Biochemist: The target is a phasin protein from Sphingosinicella, possibly just one domain of it: MKDQTEFYQERIAAAQRAITEAVLMNVRKQAILARDRWIELARQHTHNLLEGEKVRTAKLARDAERELAAAAFGS

The starting binder is a nanobody, with both chains numbered sequentially: DVQLQASGGGSVQAGGSLRLSCVASQNISDNAPPGWYRQVPGSQRERVALIIVDGILYAGSVEGRFTISRDNAKNSIYLQMNNLKPEDSAVYYCRAWVDDSYWGQGTQVTVSS

This is the structural model for those sequences.
């Protein structure tokens, strides 16, 4: 619905900086898990945007079909 | 210090075409979808096109007229803009994941009637 791609990109970037700055192995492992979680959420968000566009496009095509049928009968 | 550079803008008459290029200093990562945004002064930035895993997202106002593409060997993203209209006038920014996400230097597109 709302385009939040920049929000997710910022969260992924912050997690990547935490990976780069981590000195201890356990801290780095937790940062990697966090980054991968944000990447998955971001992919789900963009998938949902694409699916929404498919639904809207299908509705426009059905509406256009009805307009053509109505015009044919109205002549 | 700039990891992403946009170019190819300019002035054209309505109905014209332009091709924007966005070149990254390193490989473009799959951590985030690469794409193009545009902004006119006083307005919010608008998503124009994104390359995602399962397709390409276009803004409804540009679908059928703009084509986004990617060349991994050149670390580049392109936006082919056809049948340009005055309402397409804006500063166009590319985004791609290069180490961190960056907004590149924008390129101005001006379409005259």
């Amino acid at each position: 619905m709302k385009d939040q791609t920049e929000f997710y990109q910022e969260r992924i970037a912050a997690a990547q900086r935490a990976i780069t700055e981590a000195v201890l192995m356990n801290v780095r492992k937790q940062a990697i898990l966090a980054r991968d979680r944000w990447i998955e959420l971001a992919r789900q968000h963009t998938h949902n945007l694409l699916e929404g566009e498919k639904v809207r496009t299908a509705k426009l095509a059905r509406d256009a079909e009805r307009e053509l049928a109505a015009a044919a009968f109205g002549s | 210090d700039v990891q992403l550079q946009a170019s190819g803008g300019g002035s054209v008459q309505a109905g014209g075409s332009l091709r924007l290029s966005c070149v990254a200093s390193q490989n473009i990562s799959d951590n985030a979808p690469p794409g193009w945004y545009r902004q006119v002064p006083g307005s919010q930035r608008e998503r124009v096109a994104l390359i995602i895993v399962d397709g390409i997202l276009y803004a409804g106002s540009v679908e059928g007229r703009f084509t986004i593409s990617r060349d991994n060997a050149k670390n580049s993203i392109y936006l082919q803009m056809n049948n340009l209209k005055p309402e397409d006038s804006a500063v166009y920014y590319c985004r791609a994941w290069v180490d961190d996400s960056y907004w590149g230097q924008g390129t101005q597109v001006t379409v005259s009637s």

How does it sit?

Structural biologist: It has no reliably predicted position on the target. However plausible they seem, all the structures and binding effects here are computed, not measured.

Biochemist: What does D99I do in the binder's CDR3?

Structural biologist: It is expected to hurt. Exchanging an acid for a branched hydrocarbon leaves the binder unsettled, with no dependable contacts to explain why. The start remains the running best.

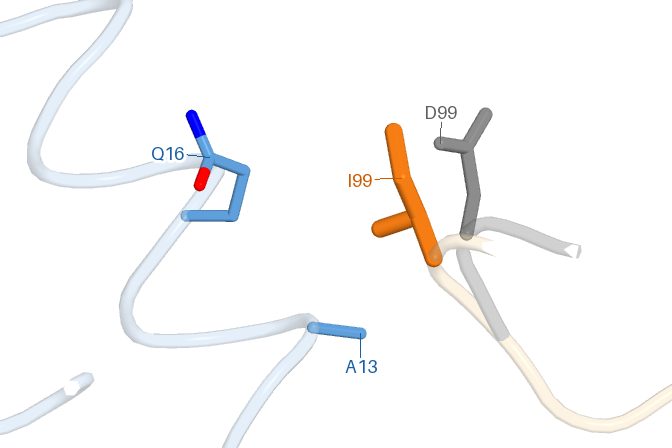
D99I with the old binder overlaid on the new pose, showing the old side chain in gray, the new in orange, and target A13 and Q16 in blue. In every panel, a dashed line is a polar contact in that particular model; the discussion ignores those that don't recur across predictions.

Biochemist: And R95L with S101D, both in CDR3?

Structural biologist: That pair is also expected to hurt. It makes the loop more negative, but neither design docks convincingly, so the cause is unclear.

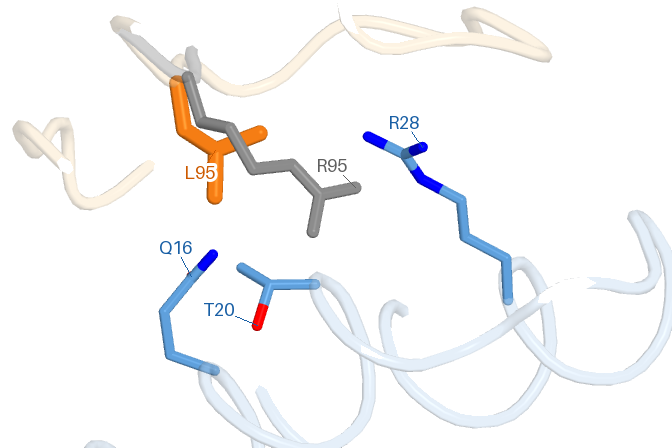
R95L with the old binder overlaid on the new pose, beside target Q16, T20 and R28.

Biochemist: What about D54E in CDR2 together with R95F?

Structural biologist: Expect them to hurt. A longer acid and an aromatic ring in place of arginine still give no clear placement, and their effects cannot be separated.

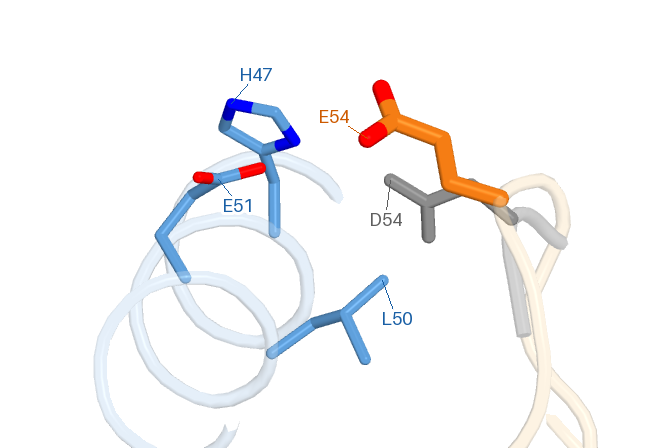
D54E with target H47, L50 and E51.

Biochemist: How does G55D fare in CDR2?

Structural biologist: It is expected to hurt. It puts a second acid beside binder D54 and removes a flexible glycine, though without a trustworthy pose I cannot say which matters.

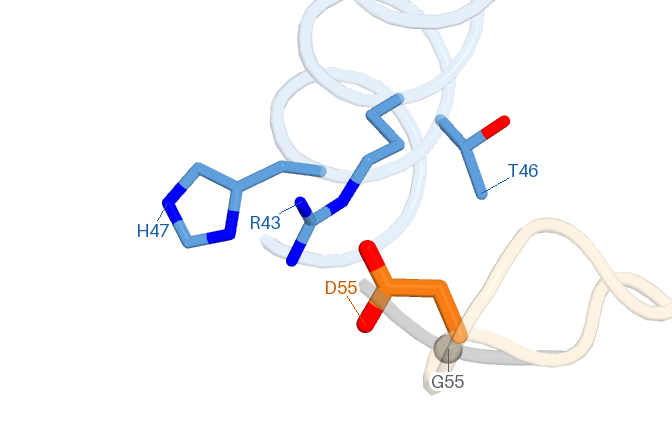
G55D with the old binder overlaid on the new pose, beside target R43, T46 and H47.

Biochemist: Suppose the start takes D54V and D100G.

Structural biologist: Together they are expected to help, and they give the new running best. A defined pose appears, with binder V54 against target R43 and T46 and binder G100 grazing target A13. Valine suits the hydrocarbon parts of arginine and threonine, but two acids leave at once, so neither mutation can claim the credit.

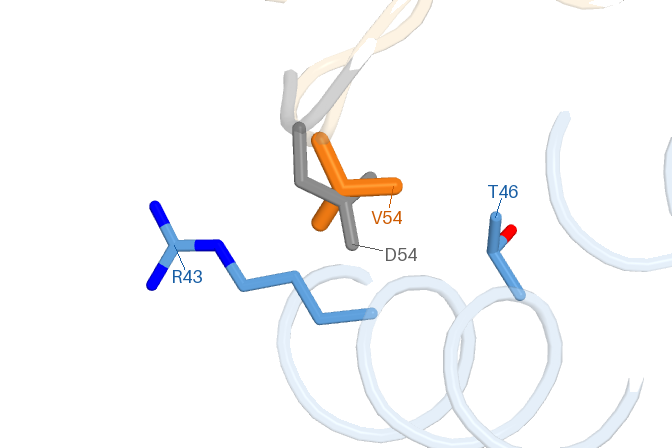
D54V with the old binder overlaid on the new pose, beside target R43 and T46.

Biochemist: What if that glycine changes again, with G100S?

Structural biologist: This is expected to help, and the running best keeps it. Serine brushes target R17 as well as A13, while binder P33 gains packing against target Q9. These touches are light, so the benefit may come from steadying CDR3, since serine is less flexible than glycine.

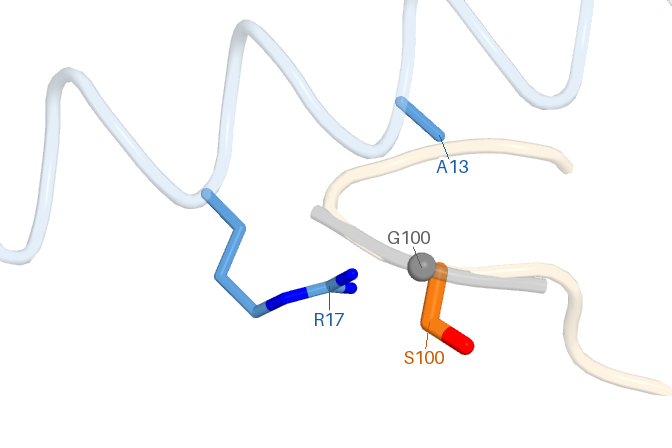
G100S with target A13 and R17.

Biochemist: What does G55L do on that design?

Structural biologist: It is expected to hurt badly. Binder G55 has no consistent contact with the target, yet with leucine there the whole pose becomes uncertain. The loop may not accommodate leucine next to its V54.

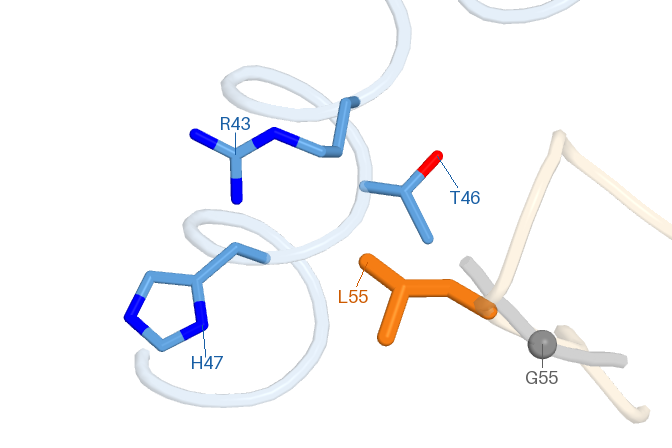
G55L with target R43, T46 and H47.

Biochemist: And G55L combined with D99T?

Structural biologist: Again, expect it to hurt a lot. In the running best, binder D99 rests against target R17 and hydrogen-bonds to it through the backbone. The new design has no reliable pose, but G55L alone does that too, so we learn little about threonine.

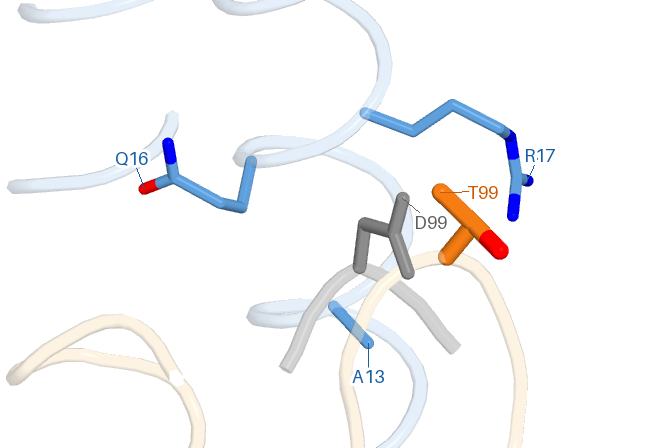
D99T with target A13, Q16 and R17.

Biochemist: What about P33T in CDR1?

Structural biologist: It is expected to make little difference, so the running best stands. Threonine keeps proline's packing on target Q9 and adds a hydrogen bond to it. Meanwhile binder L57 loses contact with target T5, which may offset the gain.

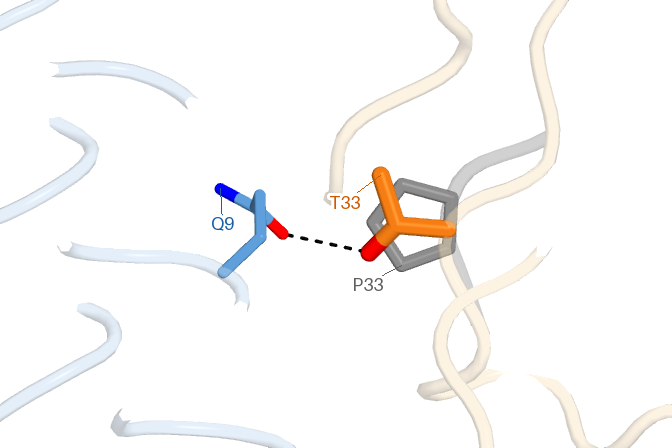
P33T with target Q9.

Biochemist: How do W97L and S100L fare in CDR3?

Structural biologist: They are expected to hurt severely. Binder W97 lies across target E6, Q9, E10 and A13 and hydrogen-bonds to E10, whereas S100 only skims A13 and R17. After the mutations, no clear pose remains. Leucine lacks tryptophan's broad ring and hydrogen-bond donor, which is a likely cause, but added bulk at 100 could contribute.

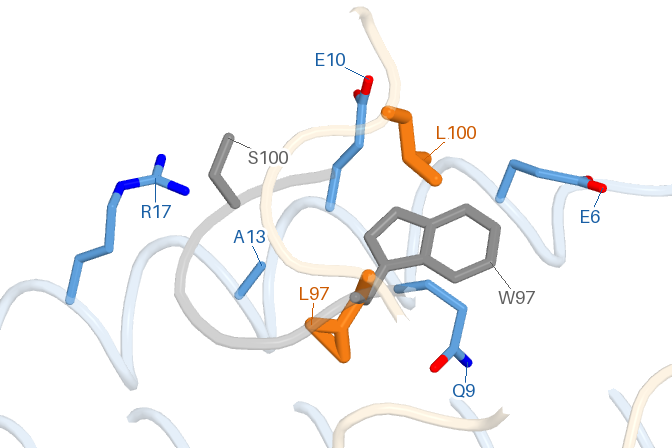
W97L and S100L with target E6, Q9, E10, A13 and R17.

Biochemist: What happens with Y58A, at the edge of CDR2?

Structural biologist: That is expected to hurt. The tyrosine has no stable target contact, yet removing its ring shifts the binder, and alanine just reaches target L50 and E53. Binder N31 gains a hydrogen bond to target R17, and binder A32 and P33 meet target E6. But E6 loses its hydrogen bond and packing with binder Y37 and its salt bridge with binder R47. The tyrosine may support the binder's shape.

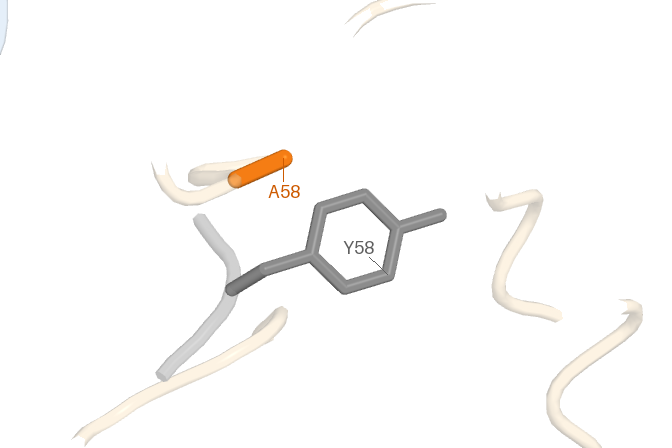
Y58A, with no target residue close enough to draw.

Biochemist: What about the reversion V54D, along with D99T?

Structural biologist: The pair is expected to hurt greatly. Binder V54's packing on target R43 and T46 and binder D99's hold on target R17 give way to an uncertain placement. This design alone cannot tell us which mutation is responsible.

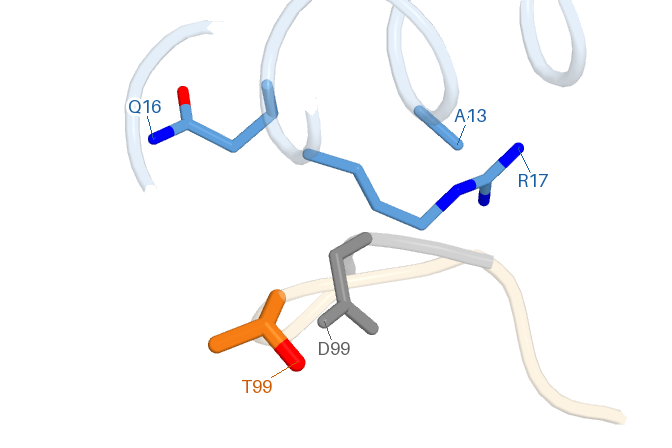
D99T with target A13, Q16 and R17.

Biochemist: And I52V in CDR2 with S101K in CDR3?

Structural biologist: Expect those to hurt substantially. Binder I52 leans on target T46, and binder S101 lightly meets target E10. Lysine might seem a good partner for that glutamate, but the design no longer docks convincingly, and the contacts do not reveal why.

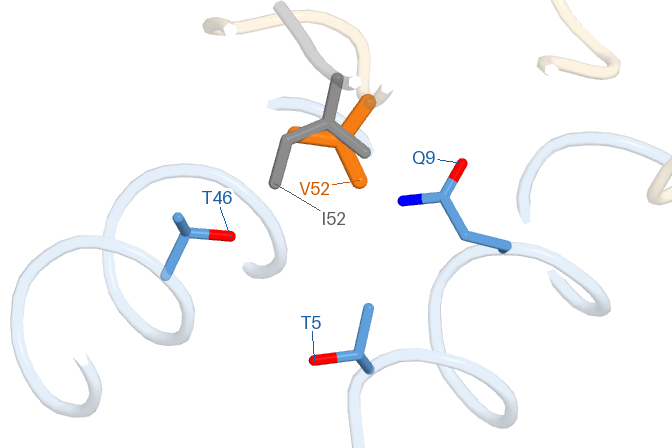
I52V with target T5, Q9 and T46.

Biochemist: What do V54D and G55L do together?

Structural biologist: They are expected to help a great deal, making this the running best. Binder D54 replaces valine's packing with a salt bridge to target R43. Binder L55 fills a surface that glycine left unused, along target R43, T46, H47 and L50. Elsewhere, binder N31, I52 and V53 gain packing on target I39, Q9 and R43 respectively, although binder L57 leaves target L50.

Leucine is unfavorable beside V54, and aspartate is unfavorable in the design with G55 and T99. I infer that the two work as a unit, with the salt bridge perhaps positioning the loop so that leucine fits.

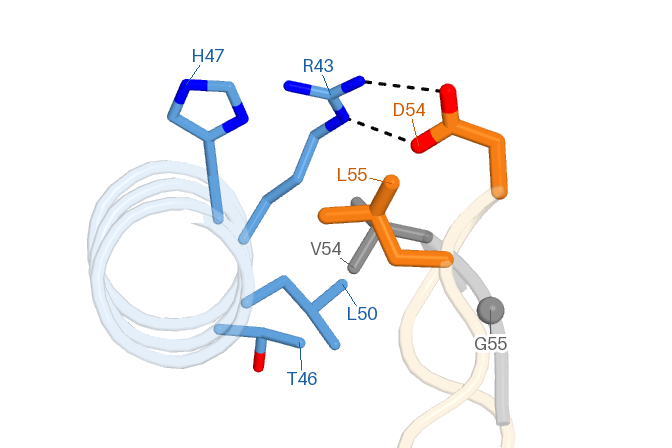
G55L and V54D with target R43, T46, H47 and L50.

Biochemist: How does P34V in CDR1 affect that design?

Structural biologist: It is expected to hurt considerably. Neither residue makes a lasting target contact. Binder P33 gains packing on target I12, while binder W97 loses it on target E6. That small exchange hardly explains the size of the effect, so proline's rigid ring may be holding the loop in shape.

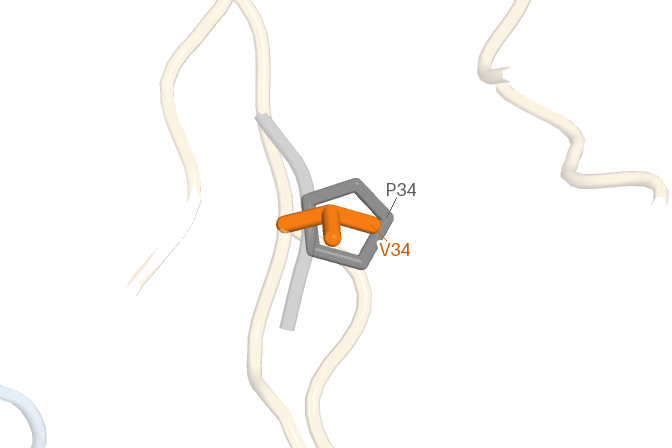
P34V, with no target residue close enough to draw.

Biochemist: What about D99T by itself?

Structural biologist: It is expected to leave binding about the same, and it is not carried forward. Threonine retains the packing and backbone hydrogen bond with target R17 and adds contact with target Q16. A backbone bond needs no particular side chain, which may explain the tolerance. It also hints that V54D drove the earlier loss when paired with D99T, though the background differs.

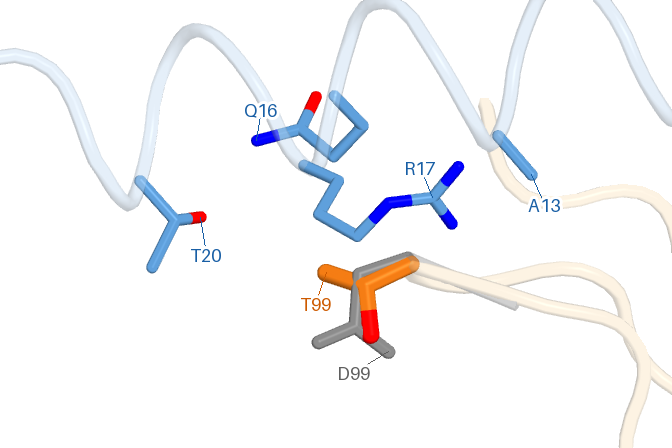
D99T with target A13, Q16, R17 and T20.

Biochemist: And P33T together with I52V?

Structural biologist: That combination is expected to help, and it becomes the running best. Binder T33 adds a hydrogen bond to the packing on target Q9. The shorter binder V52 lets go of Q9 but stays on target A42 and T46, and binder L57 settles against target T46, L49 and L50. The costs are the bonds from binder Y37 and R47 to target E6, and the salt bridge from binder R95 to target E10. Valine may allow a closer fit along the helix, but neither mutation is isolated in this background.

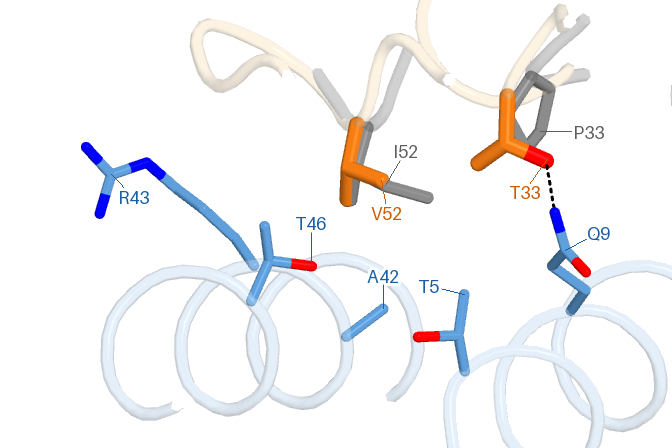
I52V and P33T with target T5, Q9, A42, R43 and T46.

Biochemist: What about L50Y and V52A in the binder's CDR2?

Structural biologist: They are expected to hurt a lot. Tyrosine presses on target T5 and Q9, which leucine only grazed, while alanine gives up target A42 and T46 for a faint touch on I12. The binder shifts, its T33 meeting target I12 and its R47 packing and hydrogen-bonding with target T5. Three binder contacts go: N31 with target I39, V53 with R43, and L55 with T46. Enlarging one side chain while shrinking the other may tilt the binder off that helix.

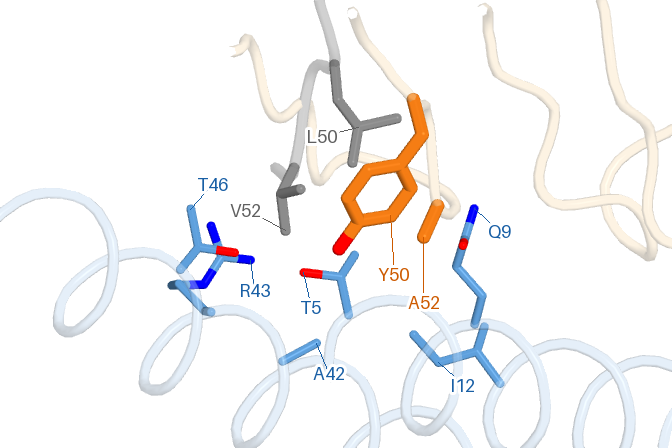
L50Y and V52A with target T5, Q9, I12, A42, R43 and T46.

Biochemist: Which design comes out best overall?

Structural biologist: The one carrying P33T, I52V, G55L and D100S, with D54 restored. It has a confidently modelled interface and is predicted to bind far better than the start: DVQLQASGGGSVQAGGSLRLSCVASQNISDNATPGWYRQVPGSQRERVALIVVDLILYAGSVEGRFTISRDNAKNSIYLQMNNLKPEDSAVYYCRAWVDSSYWGQGTQVTVSS

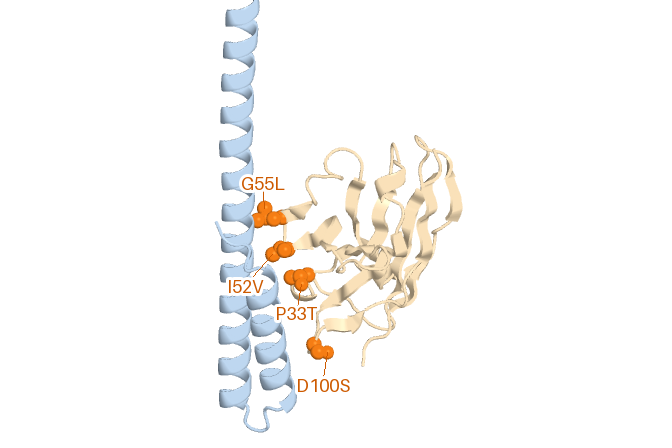
The whole final complex, with the target pale blue, the binder pale orange, and side chains that differ from the start as orange spheres.

Biochemist: So what does this target want from a binder?

Structural biologist: The predictions favor covering two helical stretches. Along target I39 to L50, they favor hydrophobic side chains from binder V52, V53, L55 and L57, with an acid at 54 bridging to target R43 and binder N31 resting on target I39.

On the more polar stretch, they favor a broad aromatic at binder 97, spanning target E6, Q9, E10 and A13. Binder W97 and T33 both hydrogen-bond to target Q9, and binder R95 and R47 pair with target E6 and D3 respectively. Binder 99 holds target R17 through its backbone and accepts aspartate or threonine, while serine is preferred to glycine at 100.

They disfavor leucine at binder 55 beside valine at 54, enlarging 50 while shrinking 52, and replacing binder P34 or Y58, which seem to matter without steadily touching the target. Binder E63 still lies near target E53, a possible repulsion that remains untested.